# Nanobody design review: an Acidobacteriota cyclic nucleotide-binding domain-containing protein

Target sequence: MQHTITSERLEDRCFRDILLNLVPGLPPAAASSLSCAPELRNYGIGDLIIREGEPSEGIFLLISGIAQTSISKNGLQTKQVSLHQISAPAVLGLAGTMLAQPSTVTISALKAAETAFISRAQFLQVLAQFPQAGLAFSQLIATELAHTYSHLSQLRGSPRMGSASAPAR

Starting nanobody, numbered sequentially: QVQLQESGGGLVQPGGSLRLSCAASGDISKFLLAGWYRQSPGKQRELVATIFRSGKTLHVYSVKGRFTISRENAKNAWYLQMNSLKPEDTGVYYCHAQKFLFFQSWGQGTQVTVSS

Structure prediction before any mutation:
């Protein structure tokens, strides 16, 4: 009997409900289409989920675990600069997938991670079928951008850079 | 930066109840999600429960039916009601908040010990 497992799973397997709550305004039918038979991908500590500079092949729904974003220094994989930690539940790879552009960051598993992968082809097909889904994902990205600008404005208005740091582990 | 403070941890007998509280320094109504993690002895920090902006809640399998996450936007706080506590629920419980993908905050943790 499992009372506690290494990577605690959410109470249900319905990726639809997770998507509906991570993406405000996403139509239920679009969430159903995105979550129908997704490819499950598991990652051990240190494994790469997304590699900087590689084609954006789709989005990942992080179901359990913690991911670490990083960028290479001068394009060298062995010299990584850590940016952010992303805890489940989360959507990874959204911007590059929407723009059909190579990833601007590397995302690796900081803790053992379970994901559901949705291919770019399936993602775009759903957005074509449900235009409100495209709006919802665009608004999520726009909100992230607006918050980033607000954060940057606060840093420029300060006599010194804030000492914001990654959470302690 | 949103600051988070946990309260309500302690020692309790098996079958008992505790209610954890997390107070945030800012407006939580705009957070994408808020939640609770725990770190049991010898294990990594793991998700326990999440409450989304919509009010939808999700709980991990091991606590479903026993724990309930809730939120009070007016007080900038969320809670974890823990009933039917078991020794395996022992650990440090952390509150967690996420406005966006890159903007997460953690509390300092509160100890919960379930022991006879």
């Amino acid at each position: 009997m499992q009372h506690t497992i290494t990577s605690e799973r959410l109470e249900d397997r319905c990726f639809r409900d997770i998507l509906l709550n991570l993406v405000p305004g996403l139509p239920p039918a679009a969430a159903s289409s995105l979550s129908c038979a997704p490819e499950l991908r598991n990652y051990g500590i240190g494994d790469l989920i997304i590699r900087e500079g590689e084609p954006s092949e789709g989005i990942f729904l992080l179901i359990s675990g913690i991911a670490q974003t990083s960028i290479s220094k001068n394009g060298l994989q062995t010299k990584q600069v850590s940016l952010h930690q992303i805890s489940a539940p989360a959507v990874l790879g959204l911007a590059g997938t929407m723009l059909a552009q190579p990833s601007t960051v590397t995302i690796s598993a900081l803790k053992a991670a379970e994901t559901a992968f949705i291919s770019r082809a399936q993602f775009l097909q759903v957005l074509a079928q449900f235009p409100q889904a495209g709006l919802a994902f665009s608004q999520l990205i726009a909100t992230e951008l607006a918050h980033t600008y607000s954060h940057l404005s606060q840093l420029r208005g300060s006599p010194r850079m804030g000492s914001a740091s990654a959470p302690a582990r | 930066q949103v600051q988070l403070q946990e309260s309500g941890g302690g020692l309790v007998q098996p079958g008992g109840s505790l209610r954890l509280s997390c107070a945030a320094s800012g407006d939580i109504s705009k957070f994408l999600l808020a939640g609770w993690y725990r770190q049991s002895p010898g294990k990594q920090r793991e998700l326990v429960a999440t409450i989304f902006r919509s009010g939808k809640t999700l709980h991990v399998y091991s606590v479903k039916g026993r724990f309930t996450i809730s939120r009070e936007n007016a007080k900038n706080a969320w809670y974890l009601q823990m009933n039917s506590l078991k020794p395996e629920d022992t650990g440090v419980y952390y509150c967690h908040a996420q406005k966006f993908l890159f903007f997460q905050s953690w509390g300092q943790g509160t100890q919960v010990t379930v022991s006879s």

All structures and binding effects were computed, and none has been tested experimentally.

## Candidate 1

The mutations were leucine 32 to glutamine (CDR1), lysine 56 to aspartate (CDR2) and glutamine 104 to glutamate (CDR3). On the target, Leu32 had touched Leu22, Lys56 had contacted Asn21 and formed a salt bridge with Asp17, and Gln104 had met strand residues Gln85, Ile86 and Ser87.

For this variant, binding probably improved, and it became the incumbent. In a shifted pose, Gln32 hydrogen-bonded to the target's Leu22 backbone, Asp56 to Asn21, and Glu104 to Ser87's side chain and backbone. These bonds may have outweighed the lost salt bridge.

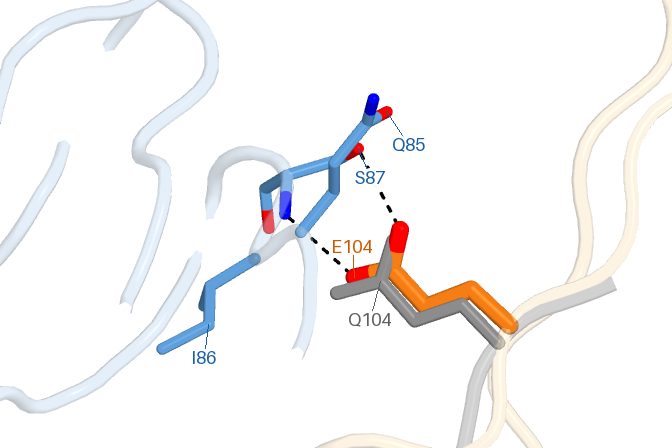
Glutamine 104 to glutamate beside target Gln85, Ile86 and Ser87, with the old side chain gray, the new one orange and target residues blue. Here and below, any dashes link polar atoms that lie close in one sampled model; the text follows the consensus of the predictions, so the two can differ.

## Candidate 2

Serine 54 went to threonine, glutamine 98 to arginine and lysine 99 to glutamate. Ser54 had hydrogen-bonded to target Asn21, while the two CDR3 residues had no stable contacts.

Together these greatly increased predicted affinity, and all were carried forward. The pose moved, Thr54 kept the bond, and Glu99 made no steady contact. Arg98 reached the backbone of target Ser87 and Pro89, a plausible source of the gain because guanidinium can donate hydrogen bonds to several carbonyls.

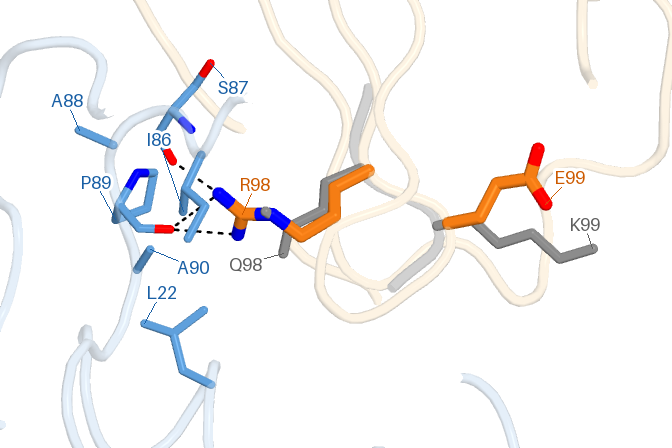
Glutamine 98 to arginine and lysine 99 to glutamate, with target Leu22 and Ile86 through Ala90.

## Candidate 3

In CDR3, phenylalanine 100 went to glycine, phenylalanine 102 to tyrosine and glutamate 104 to glycine. The old residues had contacted target Glu144 and His147, His84, and Ile86 and Ser87, respectively.

The predicted change in binding was a large decrease. Tyr102 added contacts in an altered pose, but Gly100 only grazed the target helix and Gly104 lost the strand. The glycines probably removed useful contacts and loosened the loop.

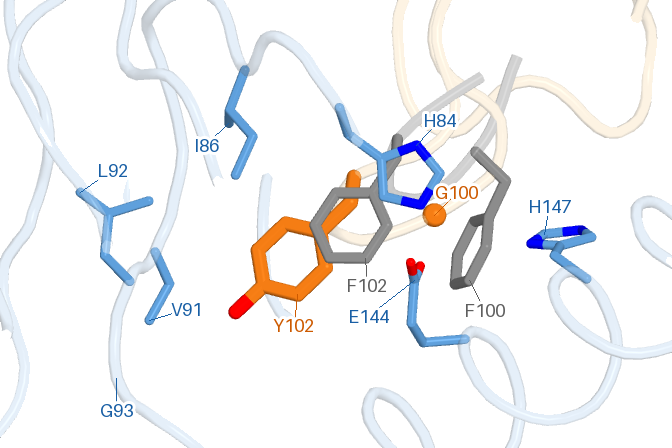
Phenylalanine 102 to tyrosine and phenylalanine 100 to glycine, near target His84, Ile86, Glu144 and His147.

## Candidate 4

Aspartate 56 went to asparagine, leucine 58 to phenylalanine and arginine 98 to lysine. They had contacted target Asn21, Ile18 and the Ser87 and Pro89 backbone, respectively.

Binding probably deteriorated sharply. Asn56 and Lys98 preserved their hydrogen bonds, but the pose shifted, Phe58 met target Cys14 instead of Ile18, and framework Tyr37 lost target Ile66. The ring may have fitted poorly, or lysine may have anchored less well.

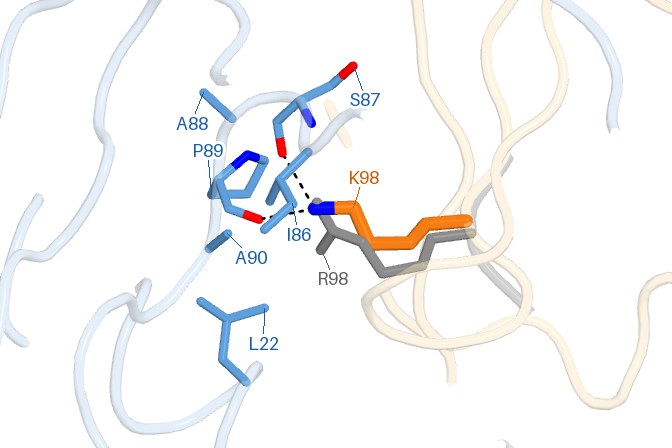
Arginine 98 to lysine beside target Ser87, Ala88 and Pro89.

## Candidate 5

The mutations were leucine 33 to histidine, leucine 58 to proline and arginine 98 to lysine. Leu33 had rested on target Pro89 and Leu58 on Ile18, while Arg98 had bonded to the Ser87 and Pro89 backbone.

These changes greatly lowered the binder's predicted affinity. His33 gained a bond to the target's Pro89 backbone and Lys98 kept both partners, but the pose moved and Pro58 made no stable contact. Proline may also have distorted CDR2.

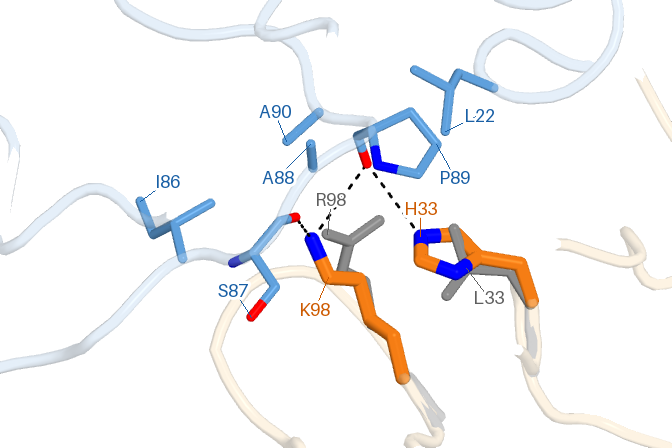
Arginine 98 to lysine and leucine 33 to histidine, with target Leu22 and Ile86 through Ala90.

## Candidate 6

Phenylalanine 52 went to leucine, phenylalanine 100 to arginine and glutamate 104 to leucine. On the target, Phe52 had covered Asn21, Leu22 and Pro89, Phe100 had touched Glu144 and His147, and Glu104 had bonded to Ser87.

The predicted effect was a steep loss of binding. No reliable pose emerged, so new contacts could not be assigned. Losing the ring at 52 and the polar group at 104 may have undermined two anchors at once.

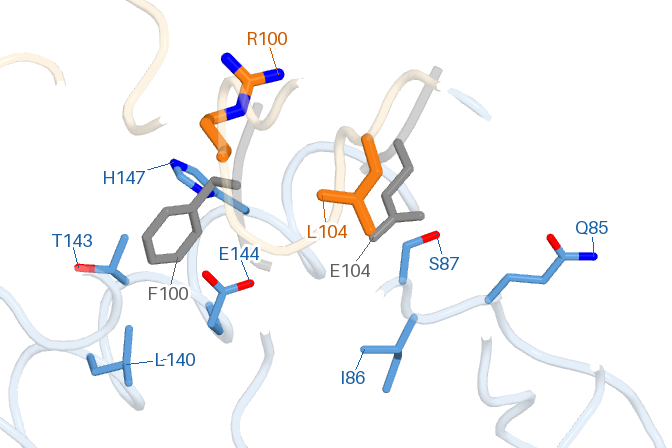
Glutamate 104 to leucine and phenylalanine 100 to arginine, with target Ile86, Ser87, Glu144 and His147.

## Candidate 7

Phenylalanine 31 went to tyrosine, threonine 54 to serine and glutamate 104 to glutamine. Phe31 had no steady partner, Thr54 had bonded to target Asn21, and Glu104 had held Ile86 and Ser87.

For this variant, binding probably weakened. Tyr31 stayed clear of the target and Ser54 kept its bond. Gln104 retained a Ser87 bond but lost the backbone bond and packing, suggesting that a carboxylate suited this strand better. Binder Phe52 also lost target Leu22.

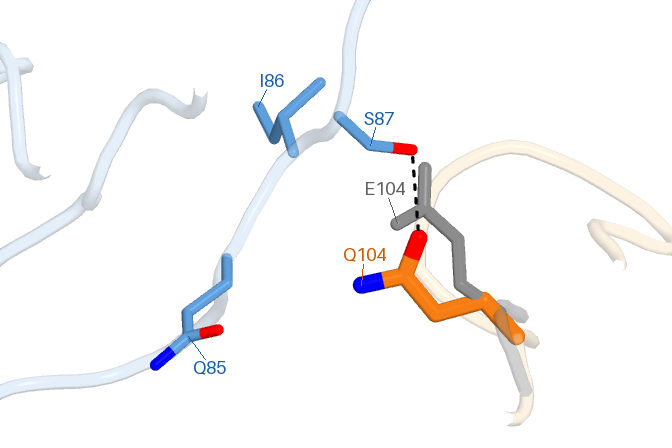
Glutamate 104 to glutamine beside target Gln85, Ile86 and Ser87.

## Candidate 8

The mutations were glycine 55 to glutamine, aspartate 56 to glutamate and phenylalanine 100 to isoleucine. Gly55 had no stable contact, Asp56 had bonded to target Asn21, and Phe100 had lain against Glu144 and His147.

Predicted affinity hardly changed, and the incumbent stayed. Gln55 found no partner, and Glu56 touched Asn21 without the bond. Ile100 kept the helix contacts and added target Thr143, while binder Glu99 bonded to His147. Position 100 apparently did not need a ring.

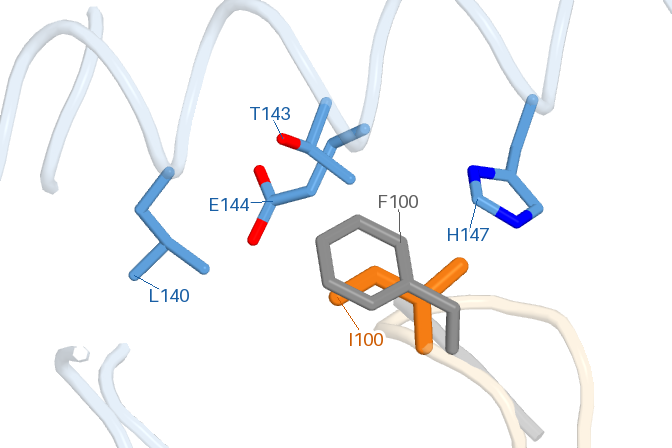
Phenylalanine 100 to isoleucine beside target Leu140, Thr143, Glu144 and His147.

## Candidate 9

Aspartate 56 went to serine, arginine 98 to lysine and glutamate 104 to glutamine. The old residues had bonded to target Asn21, the Ser87 and Pro89 backbone, and Ser87, respectively.

The computed result was much weaker binding. Ser56 scarcely reached Asn21, Lys98 kept its partners, and Gln104 traded the Ser87 backbone bond for one to Gln85. Binder Tyr37 and Phe52 lost target Ile66 and Leu22, so several small losses may have added up.

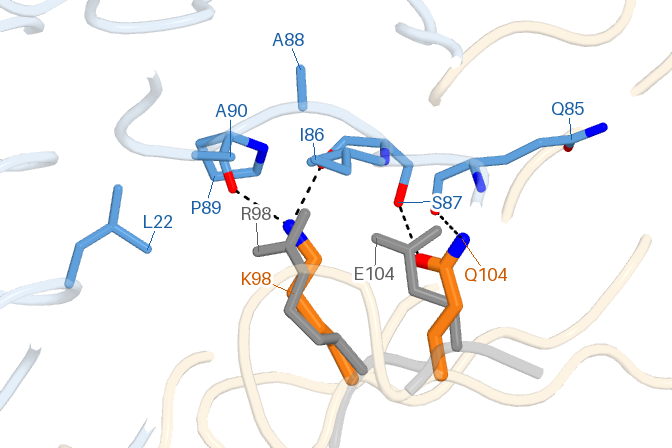
Arginine 98 to lysine and glutamate 104 to glutamine, with target Leu22 and Gln85 through Ala90.

## Candidate 10

Phenylalanine 31 went to tyrosine, phenylalanine 100 to aspartate and leucine 101 to glutamine. Phe31 had no steady contact, Phe100 had touched target Glu144 and His147, and Leu101 had touched Glu144.

Binding probably improved, and this variant became the incumbent. Asp100 kept the packing and added a hydrogen bond to target His147, while Gln101 bonded to the Val91 backbone. Tyr31 remained out of contact, so the new CDR3 bonds were the likelier cause.

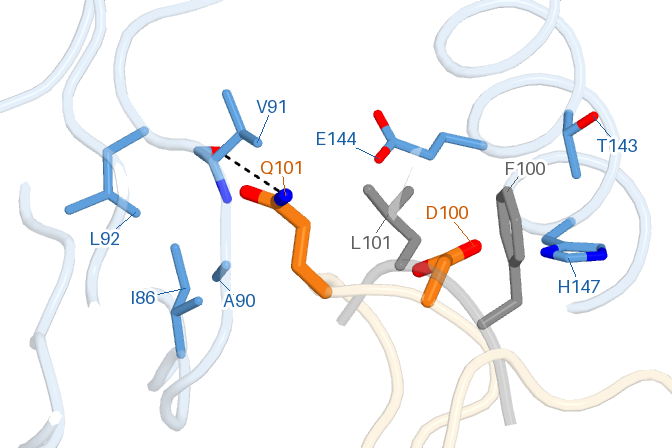
Phenylalanine 100 to aspartate and leucine 101 to glutamine, near target Val91, Glu144 and His147.

## Candidate 11

The mutations were threonine 54 to tyrosine, arginine 98 to proline and aspartate 100 to glutamate. The old residues had bonded to target Asn21, the Ser87 and Pro89 backbone, and His147, respectively.

These changes sharply reduced predicted affinity, and the binder could not be placed with confidence. Proline cannot donate arginine's hydrogen bonds, and tyrosine may have been too bulky beside Asn21.

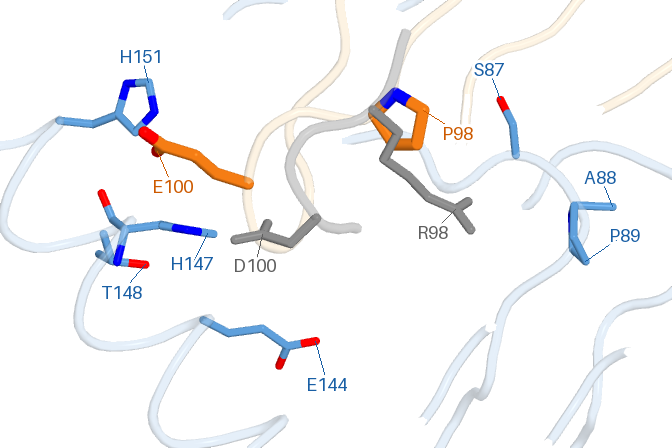
Arginine 98 to proline and aspartate 100 to glutamate, overlaid on the earlier pose near target Ser87, Pro89 and His147.

## Candidate 12

Aspartate 56 went to tyrosine, leucine 58 to aspartate and phenylalanine 103 to leucine. On the target, Asp56 had bonded to Asn21, Leu58 had touched Ile18, and Phe103 had spanned His147, Thr148 and His151.

The predicted change in binding was a large drop. Tyr56 and Asp58 made no stable contacts, and Leu103 reached only His147. The pose shifted, with binder Arg53 gaining contacts while Tyr37 and Gln44 lost some. Reduced packing on both target helices was a likely cause.

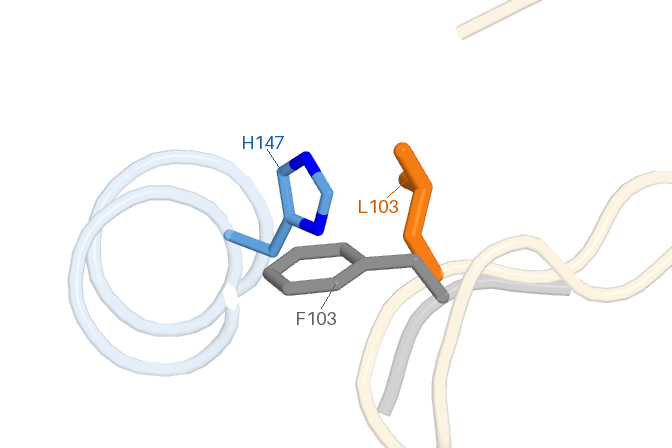
Phenylalanine 103 to leucine beside target His147, with the old binder overlaid on the new pose.

## Candidate 13

In CDR2, aspartate 56 went to serine, leucine 58 to tyrosine and histidine 59 to isoleucine. Asp56 had engaged target Asn21 and Leu58 had met Ile18, while His59 had no steady partner.

For this variant, binding probably deteriorated. Ser56 kept the hydrogen bond and Ile59 made no lasting contact. Like phenylalanine earlier, Tyr58 swapped target Ile18 for Cys14, again suggesting a poor fit for rings. Binder Lys64 also approached target Arg13, a possible repulsion.

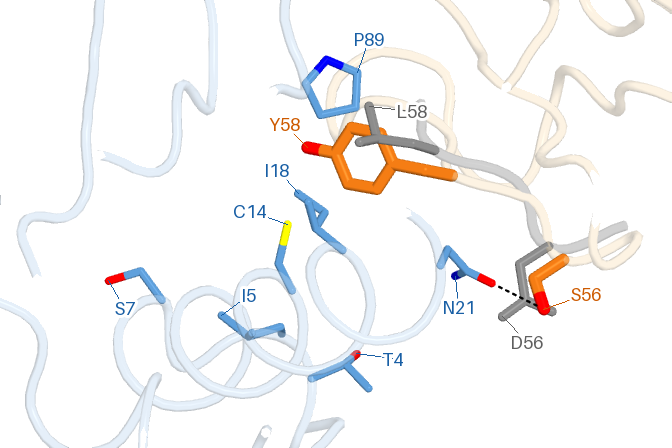
Leucine 58 to tyrosine and aspartate 56 to serine, near target Cys14, Ile18 and Asn21.

## Candidate 14

Aspartate 56 went to glycine, arginine 98 to lysine and glutamate 99 to aspartate. On the target, Asp56 had bonded to Asn21, Arg98 to the Ser87 and Pro89 backbone, and Glu99 to His151 while touching His147.

The binder's predicted affinity fell steeply. In a shifted pose, Gly56 and Asp99 lost their contacts, probably for lack of reach. Lys98 again kept its bonds, so its contacts did not explain why every variant carrying it fared poorly.

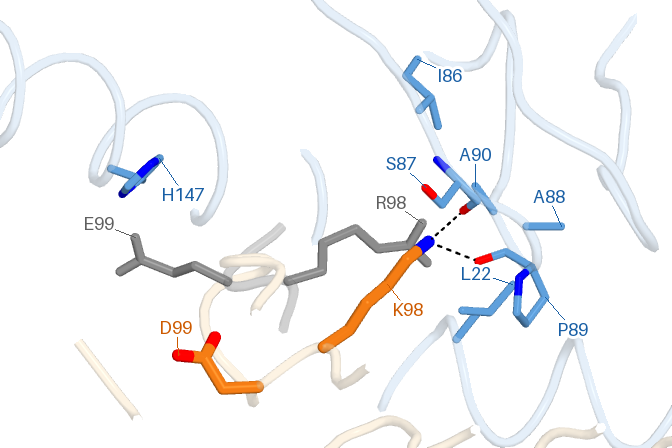
Arginine 98 to lysine and glutamate 99 to aspartate, near target Ser87, Pro89 and His147.

## Candidate 15

The mutations were phenylalanine 52 to valine, threonine 54 to leucine and threonine 57 to tyrosine. Phe52 had covered target Asn21, Leu22 and Pro89, Thr54 had bonded to Asn21, and Thr57 had no stable contact.

The modeled outcome was far weaker binding, with no dependable pose. Valine probably could not span the ring's patch, and leucine lacked the hydroxyl for Asn21.

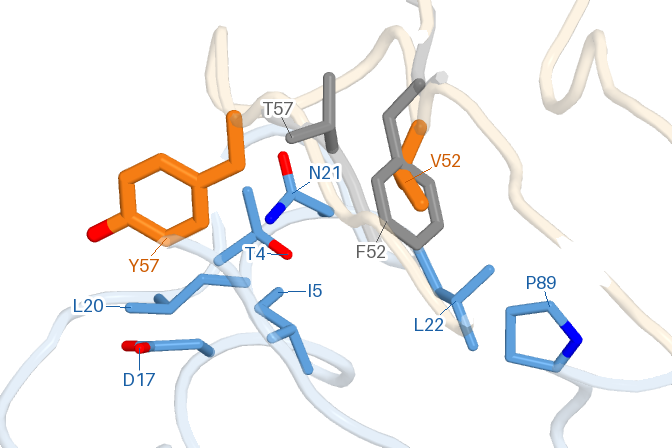
Threonine 57 to tyrosine and phenylalanine 52 to valine, overlaid on the earlier pose near target Asn21, Leu22 and Pro89.

## The best design and what the target favored

Candidate 10, which also carried the mutations of candidates 1 and 2, was best overall. Its modeled interface was confident, and its predicted binding far exceeded that of the starting nanobody.

Its sequence: QVQLQESGGGLVQPGGSLRLSCAASGDISKYQLAGWYRQSPGKQRELVATIFRTGDTLHVYSVKGRFTISRENAKNAWYLQMNSLKPEDTGVYYCHAREDQFFESWGQGTQVTVSS

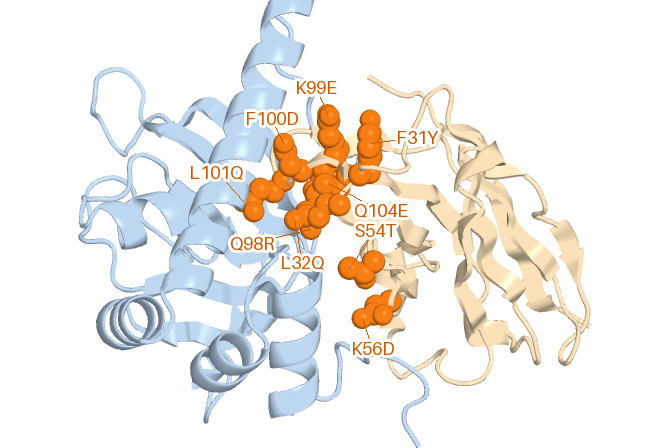
The final complex, with the target pale blue, the binder pale orange and side chains that differ from the start as orange spheres.

Mutations always came in groups, so single-position preferences remained inferences. Along the target's Ile86 to Val91 stretch, the predictions favored hydrogen-bonding side chains: binder Arg98, Gln101 and Glu104, supported by framework Tyr37. Against the helix bearing target His147 and His151, they favored acidic Glu99 and Asp100 beside aromatic Phe103. Around target Ile18, Asn21 and Leu22, they favored aliphatic Leu58, aromatic Phe52 and polar Gln32, Thr54 and Asp56.

The predictions argued against replacing binder Arg98 or Glu104 even conservatively, shrinking Phe52, Glu99 or Phe103, putting a ring, proline or acid at 58, adding bulk at 54, and substituting glycine for side chains that reached the target.